# Interface edits in an antibody Fv against a Cry22Aa Ig-like domain-containing protein

The starting design is an antibody Fv modelled against the strands and loops of a pesticidal crystal protein Cry22Aa Ig-like domain-containing protein from an unclassified Carnobacterium. All structures and binding effects are computed, not measured.

Target sequence: MEKTFQTNELTTPVIEAGNIELRVGESYDLLVGVTAVDSSGKDISRELEVENGIDVHKEGIYSVHYSIRDSSGCKVTKTVRAKVS

Starting design: VH: EVQLQESGPSLVKPSQTLSLTCSVTGDSVTSSGWSWIRKFPGNKLEYMGYISGKGNTYYHPSLKSRISITRDTSKNQHYLQLSSVTTEDTATYYCANDNLSYWGEGTLVTVSA VL: DIVLTQSPATLSVTPGDSVSLSCRASQSIETVLHWYQQKSHESPRLLIKYATLLQSGIPSRFSGSGSGTDFTLSINSVETEDFGMYFCQQEKSSPFTFGGGTKLEIK

Computed backbone of the complex, before any changes:
């Protein structure tokens, strides 16, 4: 995943996200509780993008992909599960 | 719906700068990122770089010394400049949004003496 | 750079056949692989993101699978409008790279 040999205090962001539990038909916001920080500890969560195929009206397991680009254009991703039940 | 359209010269001489414009409708150049991709003869695709909604750029390492991607927010356009071109830069050039879900029609640029 | 090797280079089929197109990465790209279709005289069209996420407006006969280094695009019951080039692309590591393509053609 890393494509540069920079130190941990440099440019690699970290995405913090957990698996998601939803009830059928529930209103939700996939960015709640999800954060991203750069290697200096700066909160860059406003830059997060999220992609998913959740149909909240259909029970199932879905993948949710959070992403953010680092300063080199490399996409850093974190994939979690969303369960609709 | 987002629409993208490339424009610029179809013929460029070696050593000159290739300059292309991408006109965006249906979205703002400041609200998302925008990419340039080219397709060489023989169906080889190369991701050239992008400009983010905030104006940050990424460039393919092999192009970094010759490429510039910029934007004009008042015209809702973004631009590709590629300097010191050779015949190996002959390709169809596409602009696209950052996640490559919307592509322009493409414009063939031939580099020839 | 991460090399994406697509196989076969050409796949000749009759409409109605079901097919699978392969993309293999030179190192793990997790699930950060996307599929595009390009028909003659058209721009590329995004079909699938993140190996499996079918994009809006894409027929359900298209599906994707795989993770790590081995990925497959499947077309169930090929239709005449499906003929053309198919490319995979990785966005895990810069430079972002495309595969060499698979040509799907009528037999």
């Amino acid at each position: 995943m890393e494509k540069t040999f920079q130190t941990n205090e440099l440019t690699t962001p970290v995405i913090e996200a957990g698996n998601i539990e939803l009830r059928v038909g529930e209103s939700y916001d996939l960015l709640v509780g999800v954060t991203a920080v750069d290697s200096s500890g700066k909160d860059i969560s406003r830059e997060l993008e999220v992609e998913n195929g959740i149909d909240v009206h259909k029970e199932g397991i879905y993948s949710v992909h959070y992403s953010i680009r680092d300063s080199s254009g490399c996409k850093v991703t974190k994939t979690v599960r969303a369960k609709v039940s | 719906e987002v629409q993208l359209q490339e424009s610029g010269p179809s013929l460029v001489k070696p050593s000159q700068t290739l300059s292309l414009t991408c006109s965006v409708t249906g979205d703002s150049v400041t609200s998302s990122g925008w990419s340039w991709i080219r397709k060489f003869p023989g169906n080889k695709l190369e991701y050239m770089g992008y400009i983010s909604g905030k104006g940050n750029t990424y460039y393919h390492p092999s192009l970094k010394s010759r490429i510039s991607i910029t934007r004009d927010t008042s015209k809702n356009q973004h631009y590709l400049q590629l300097s010191s071109v050779t015949t190996e830069d002959t390709a169809t050039y596409y602009c696209a949004n950052d996640n490559l879900s919307y592509w322009g029609e493409g414009t063939l640029v031939t580099v020839s003496a | 750079d991460i090399v994406l090797t697509q196989s076969p280079a050409t796949l000749s089929v009759t409409p109605g056949d079901s097919v699978s197109l392969s993309c293999r990465a030179s190192q793990s790209i997790e699930t950060v692989l996307h599929w595009y279709q390009q028909k003659s005289h058209e721009s590329p069209r995004l079909l699938i993101k993140y190996a499996t996420l079918l994009q809006s407006g894409i027929p359900s006969r298209f599906s994707g699978s795989g993770s790590g280094t081995d990925f497959t695009l499947s077309i169930n019951s090929v239709e005449t409008e499906d003929f053309g080039m198919y490319f995979c692309q990785q966005e895990k590591s810069s430079p972002f790279t495309f595969g060499g393509g698979t040509k799907l053609e009528i037999k």

H: and L: mark the binder's heavy and light chains, and target residues have no prefix. Numbering is sequential along each chain.

L:Tyr50 lies against Glu51, His65 and Thr77, while L:Lys49 pairs with Glu51 and L:Glu91 forms salt bridges with Arg69 and Lys75. Arg69 also meets H:Tyr50, H:Asp98 and L:Phe96. Each mutant is compared with the baseline, the best design so far.

## The light-chain face around His65 and Thr77

With H:Tyr50 to Arg and L:Tyr50 to Arg, the mutant is predicted to bind far more weakly than the baseline. The tyrosines cover Arg69 and the His65 patch, respectively. The arginines cannot be placed reliably, but lost aromatic packing is a plausible cost.

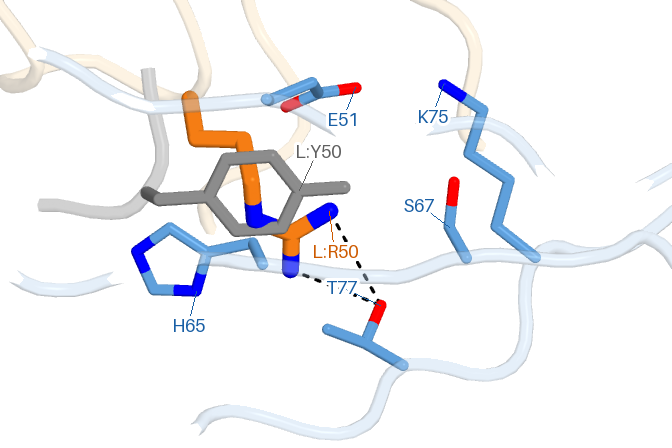
L:Tyr50 to Arg near Glu51, His65 and Thr77, with the old side chain gray, the new one orange and target residues blue. The close-ups each come from a single predicted structure, whose polar contacts are dashed; a bond that most other predictions lack is treated as absent in the text.

Introduced together, L:Leu53 to Gly and L:Ser94 to Val severely compromise predicted affinity. L:Leu53 rests on Glu51, Asn52 and His65, whereas L:Ser94 only grazes Ser72 and Cys74. No dependable pose emerges, though glycine would remove the leucine's packing surface.

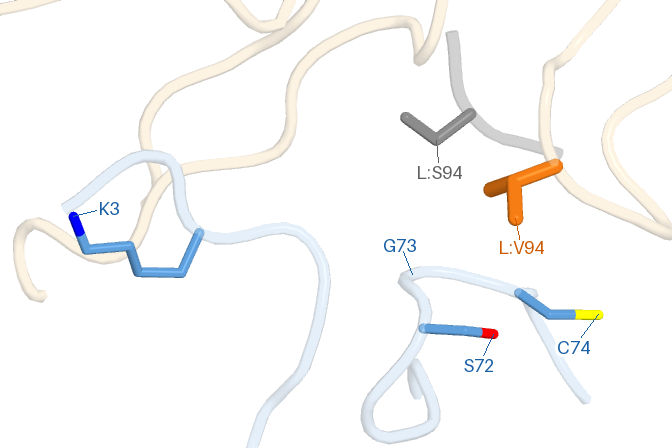
L:Ser94 to Val near Ser72, Gly73 and Cys74.

L:Leu53 to Met with L:Lys92 to His is a setback for modelled binding. L:Lys92 scarcely reaches Cys74 and Lys75, and flexible methionine may fit the Asn52 patch less well than leucine. The mutant's uncertain placement leaves the cause open.

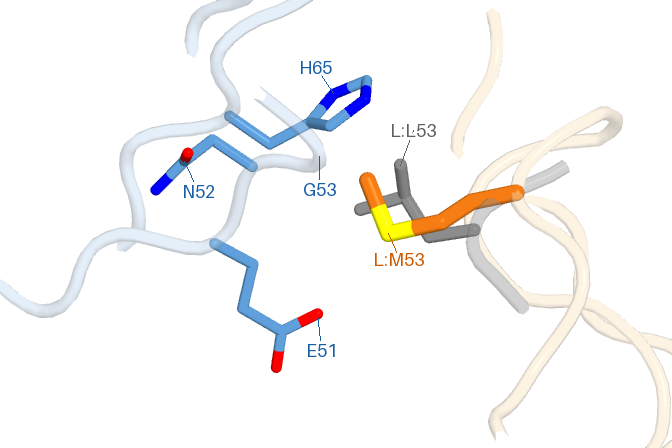
L:Leu53 to Met near Glu51, Asn52 and His65.

Should the binder carry L:Thr31 to Gly and L:Lys92 to Tyr, its affinity is expected to fall. Both original residues are peripheral, with L:Thr31 just brushing His65 and Thr79. These faint contacts do not explain the loss, and the new ones are unresolved.

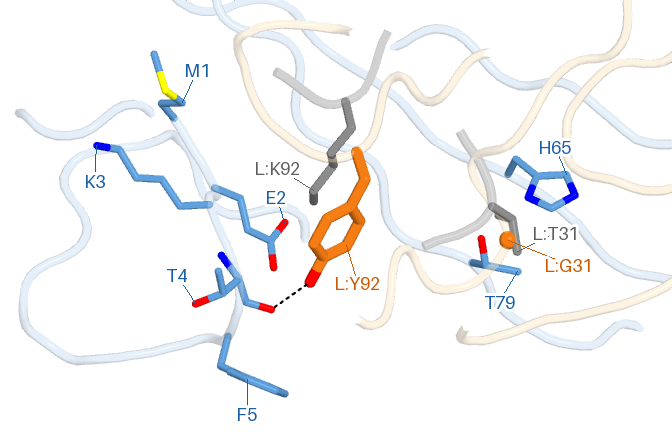
L:Lys92 to Tyr and L:Thr31 to Gly with the target's N-terminal residues, His65 and Thr79.

The mutant combining L:Val32 to Gln and L:Lys49 to Arg is predicted to bind about as tightly as the baseline. Glutamine keeps the packing against Thr77 and adds a hydrogen bond, while arginine preserves the Glu51 salt bridge and stays near the like-charged Lys75. Loss of the bridge from L:Glu91 to Arg69 may offset any gain. Neither edit is kept.

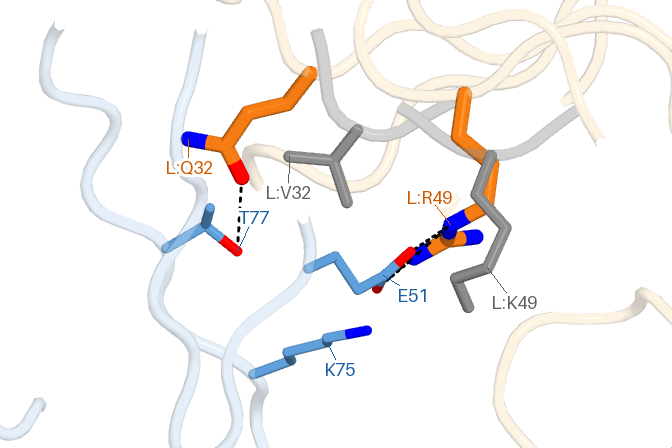
L:Lys49 to Arg and L:Val32 to Gln near Glu51, Lys75 and Thr77.

Against the baseline, L:Val32 to Leu with L:Tyr50 to Asn gives much weaker computed binding. Both original side chains contact Thr77. The new geometry is uncertain, but asparagine is probably too small to span Glu51, His65 and Thr77 as tyrosine does.

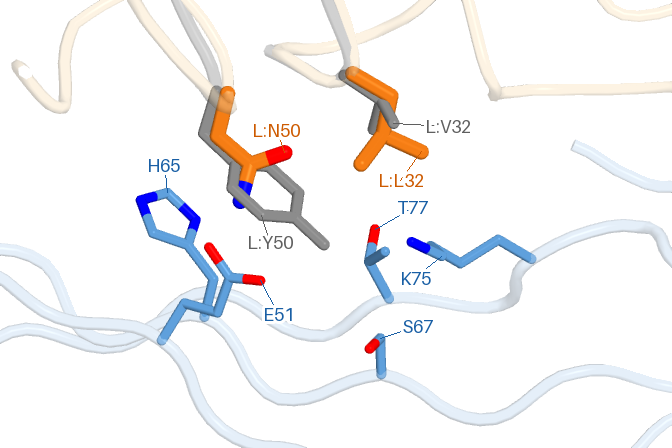
L:Tyr50 to Asn and L:Val32 to Leu, laid onto the baseline pose near Glu51, His65 and Thr77.

Introducing L:Val32 to His and L:Ser94 to Asp lowers predicted affinity. Histidine might crowd Thr77 where valine fits, and aspartate might bring an unpaired charge toward Ser72 and Cys74. Without a trustworthy pose, both ideas remain tentative.

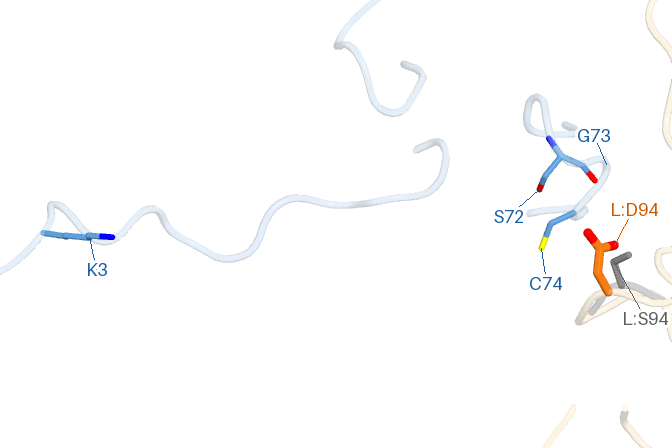
L:Ser94 to Asp near Lys3, Ser72 and Cys74.

## The charged patches at Arg69, Lys75 and Glu51

L:Glu91 to Asp with L:Lys92 to Arg is roughly neutral for modelled binding. Aspartate retains the bridges to Arg69 and Lys75, suggesting that a shorter acid suffices, and the new arginine stays peripheral. Hydrogen bonds form to Ser67 and the Lys75 backbone, but H:Tyr58 loses its packing and H:Asp98 its Arg69 bridge. The baseline stands.

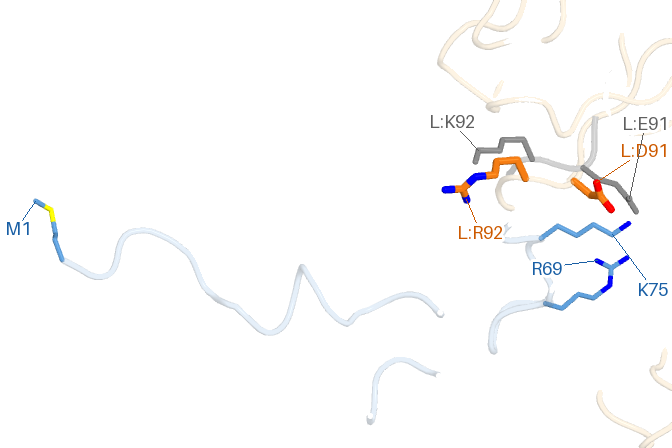
L:Glu91 to Asp and L:Lys92 to Arg near Met1, Arg69 and Lys75.

If the binder carries H:Lys54 to Gly and L:Leu53 to Arg, its expected affinity drops. Glycine cannot reproduce the lysine's salt bridge with Glu47, and arginine replaces a compact hydrophobic contact beside Glu51. Either could matter, as the mutant has no well-defined pose.

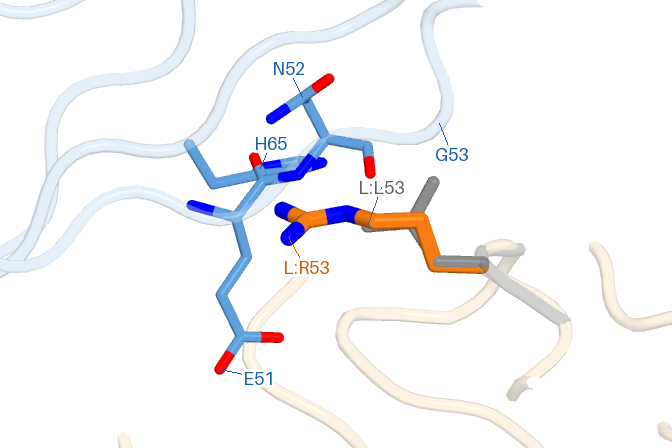
L:Leu53 to Arg, laid onto the baseline pose near Glu51, Asn52 and His65.

L:Glu91 to Trp and L:Ser93 to Asn yield a far looser predicted binder than the baseline. L:Ser93 hardly meets Cys74, whereas L:Glu91 balances Arg69 and Lys75. The new contacts are unknown, but a bulky neutral ring seems ill suited to this basic patch.

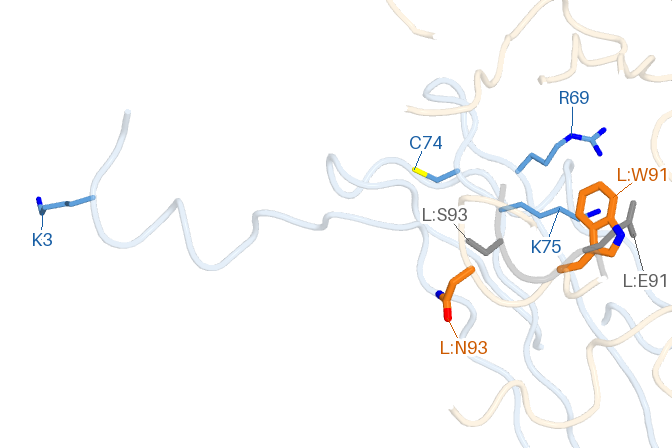
L:Glu91 to Trp and L:Ser93 to Asn near Arg69, Cys74 and Lys75.

With L:Glu30 to Lys and L:Glu91 to Ile, computed binding is far weaker than the baseline's. L:Glu30 only skims Thr77, so losing the L:Glu91 salt bridges is the likelier cause, although the mutant cannot be positioned with confidence.

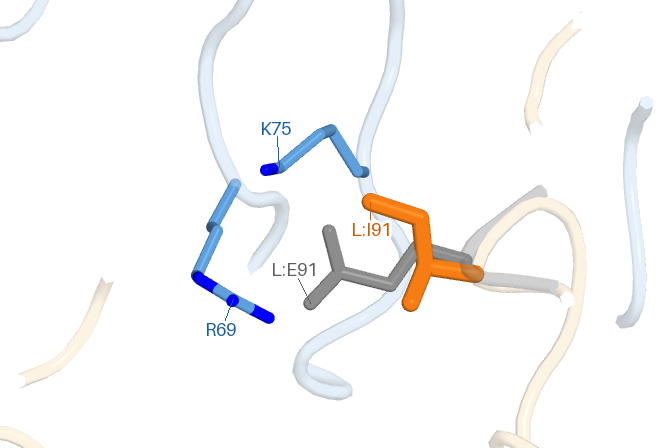
L:Glu91 to Ile, laid onto the baseline pose near Arg69 and Lys75.

Together, H:Tyr50 to Ser and L:Tyr50 to Ile greatly reduce predicted affinity. The rings over Arg69 and His65 are both removed, and no reliable arrangement results. Smaller side chains presumably cannot supply the same broad packing.

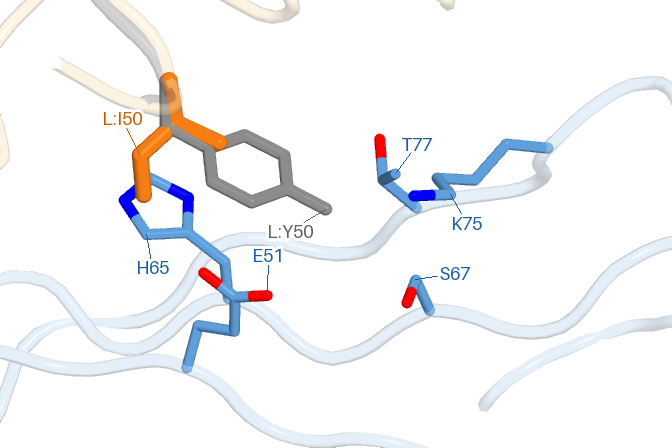
L:Tyr50 to Ile, laid onto the baseline pose near Glu51, His65 and Thr77.

H:Tyr50 to Arg with H:Tyr58 to Glu is an essentially neutral change for modelled binding. Arginine still lies against Arg69 despite their like charges. Glutamate trades packing at Ser72 and Gly73 for a possibly compensating bridge to Arg69, which H:Asp98 loses. Neither edit is kept, but the result suggests that L:Tyr50 was the costlier loss in the double-arginine mutant.

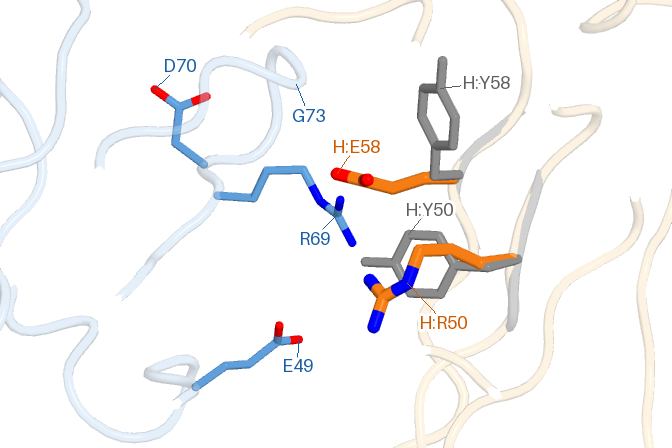
H:Tyr58 to Glu and H:Tyr50 to Arg near Arg69 and Gly73, with the old binder laid onto the new pose.

## The CDR3 loops and the strand through Val76 and Arg81

Should the binder carry H:Asn99 to Lys and L:Ser93 to Val, its affinity is predicted to rise. Two marginal contacts become substantial: lysine forms a salt bridge with Glu51, and valine settles against Thr12 and Val76. The pose shifts, adding backbone hydrogen bonds at Thr77 while L:Glu91 releases Arg69. Charge pairing and hydrophobic packing may both contribute, and both edits enter the baseline.

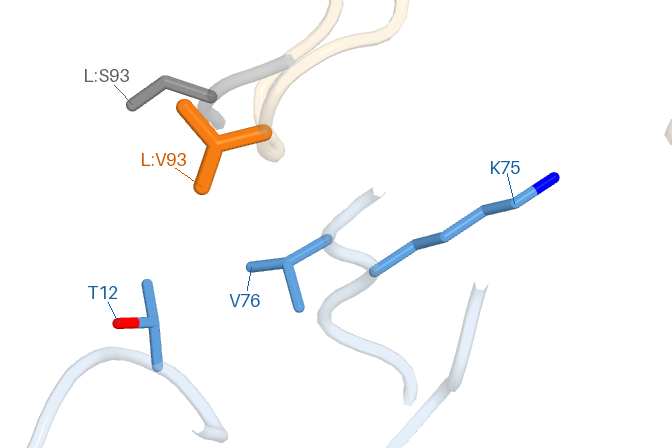
L:Ser93 to Val near Thr12, Lys75 and Val76, with the old binder laid onto the new pose.

H:Ser32 to Gly and L:Thr31 to Glu produce a tighter predicted binder than this baseline. Where threonine made only glancing contact, glutamate bridges to Arg81, hydrogen-bonds to Ser63 and lies against His65. This probably outweighs the hydrogen bonds lost at Glu51 and Thr77. Neither H:Ser32 nor its replacement steadily touches the target, though an indirect effect is possible. Both edits are carried forward.

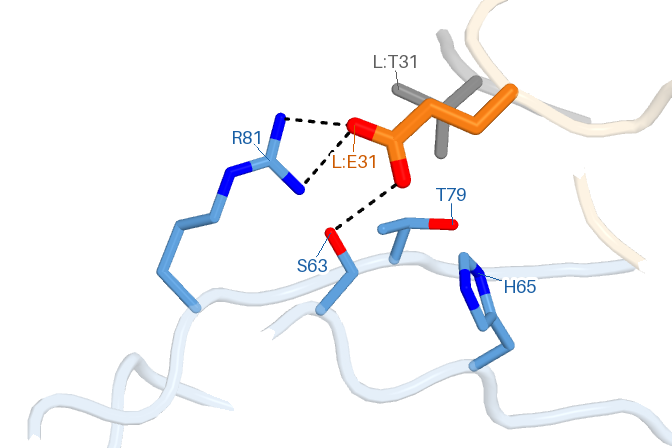
L:Thr31 to Glu near Ser63, His65, Thr79 and Arg81.

Relative to the updated baseline, the mutant with L:Val32 to Ala and L:Phe96 to Leu is computed to bind more tightly. Alanine, like valine in that baseline, only grazes Thr77, and leucine gives up the ring's packing against Lys75 for a faint contact with Arg69. These contacts do not explain the gain. Smaller side chains may let the light chain settle, since L:Glu30 and L:Glu31 now engage Thr79. Both edits are retained.

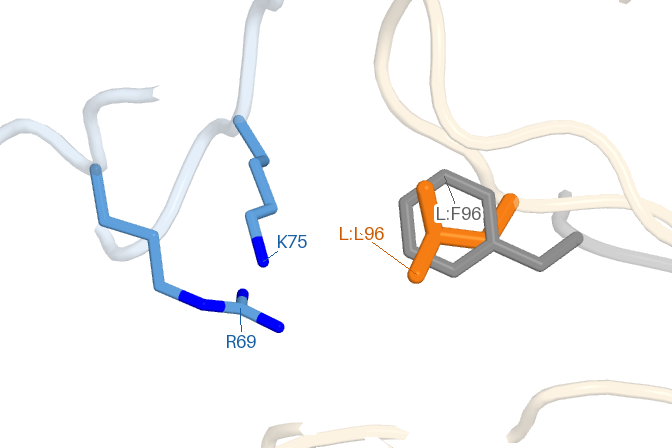
L:Phe96 to Leu near Arg69 and Lys75.

Introduced into this baseline, L:Glu91 to Asn and L:Ser94 to Asn sharply compromise predicted affinity. The Lys75 salt bridge becomes a hydrogen bond, L:Asn94 bonds to the Gly73 backbone but lacks serine's packing against Cys74, and H:Tyr47 loses its hydrogen bond to Arg69. The missing charge is a likely cause, in line with the other neutral replacements of L:Glu91. The edits are not kept.

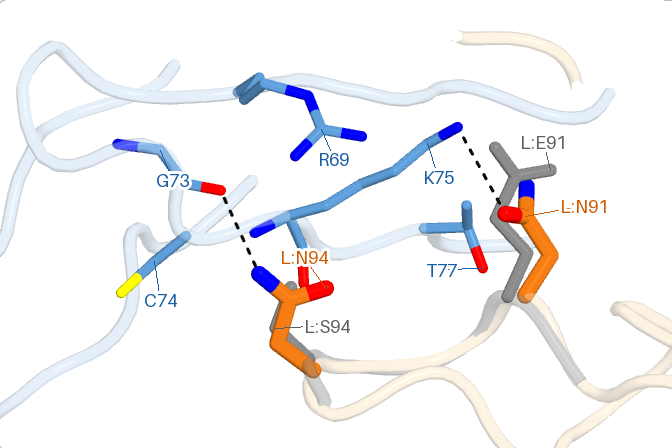
L:Ser94 to Asn and L:Glu91 to Asn near Arg69, Gly73, Cys74 and Lys75.

## The whole interface

The best design carries H:Ser32 to Gly, H:Asn99 to Lys, L:Thr31 to Glu, L:Val32 to Ala, L:Ser93 to Val and L:Phe96 to Leu. Its interface is modelled with confidence, and its predicted binding is far better than the starting design's.

Final design: VH: EVQLQESGPSLVKPSQTLSLTCSVTGDSVTSGGWSWIRKFPGNKLEYMGYISGKGNTYYHPSLKSRISITRDTSKNQHYLQLSSVTTEDTATYYCANDKLSYWGEGTLVTVSA VL: DIVLTQSPATLSVTPGDSVSLSCRASQSIEEALHWYQQKSHESPRLLIKYATLLQSGIPSRFSGSGSGTDFTLSINSVETEDFGMYFCQQEKVSPLTFGGGTKLEIK

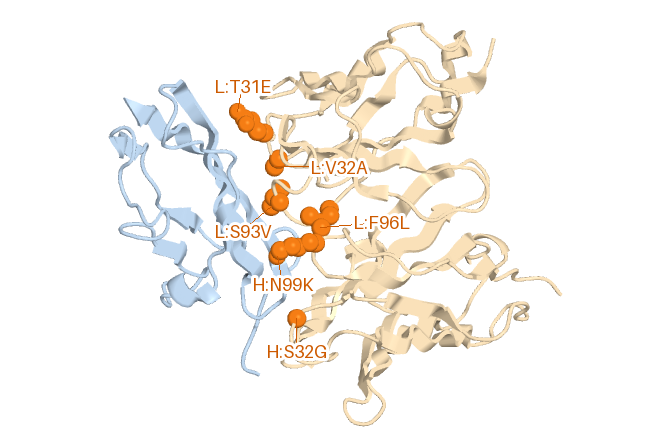
The final complex, with the target pale blue, the binder pale orange and side chains that differ from the start as orange spheres.

Because every mutant pairs two edits, preferences at single positions are inferences. The predictions favor matching the target's charges: an acid at L:91 for Lys75, glutamate at L:31 for Arg81, and basic residues at L:49 and H:99 for the acidic patch, where H:Lys99 pairs with Glu49 in the final model. Arg69 is held there by H:Asp98, H:Tyr47 and H:Tyr50.

For packing, they favor tyrosine at L:50 over Glu51 and His65, leucine at L:53 beside Asn52, and valine at L:93 against Val76. Smaller side chains at L:32 and L:96 do well together, and L:Lys92 and L:Ser94 hydrogen-bond to the target's backbone at Thr77 and Lys75. The predictions argue against replacing L:Leu53 or L:Ser94 with the residues tried, and most consistently against removing the ring at L:50 or the negative charge at L:91.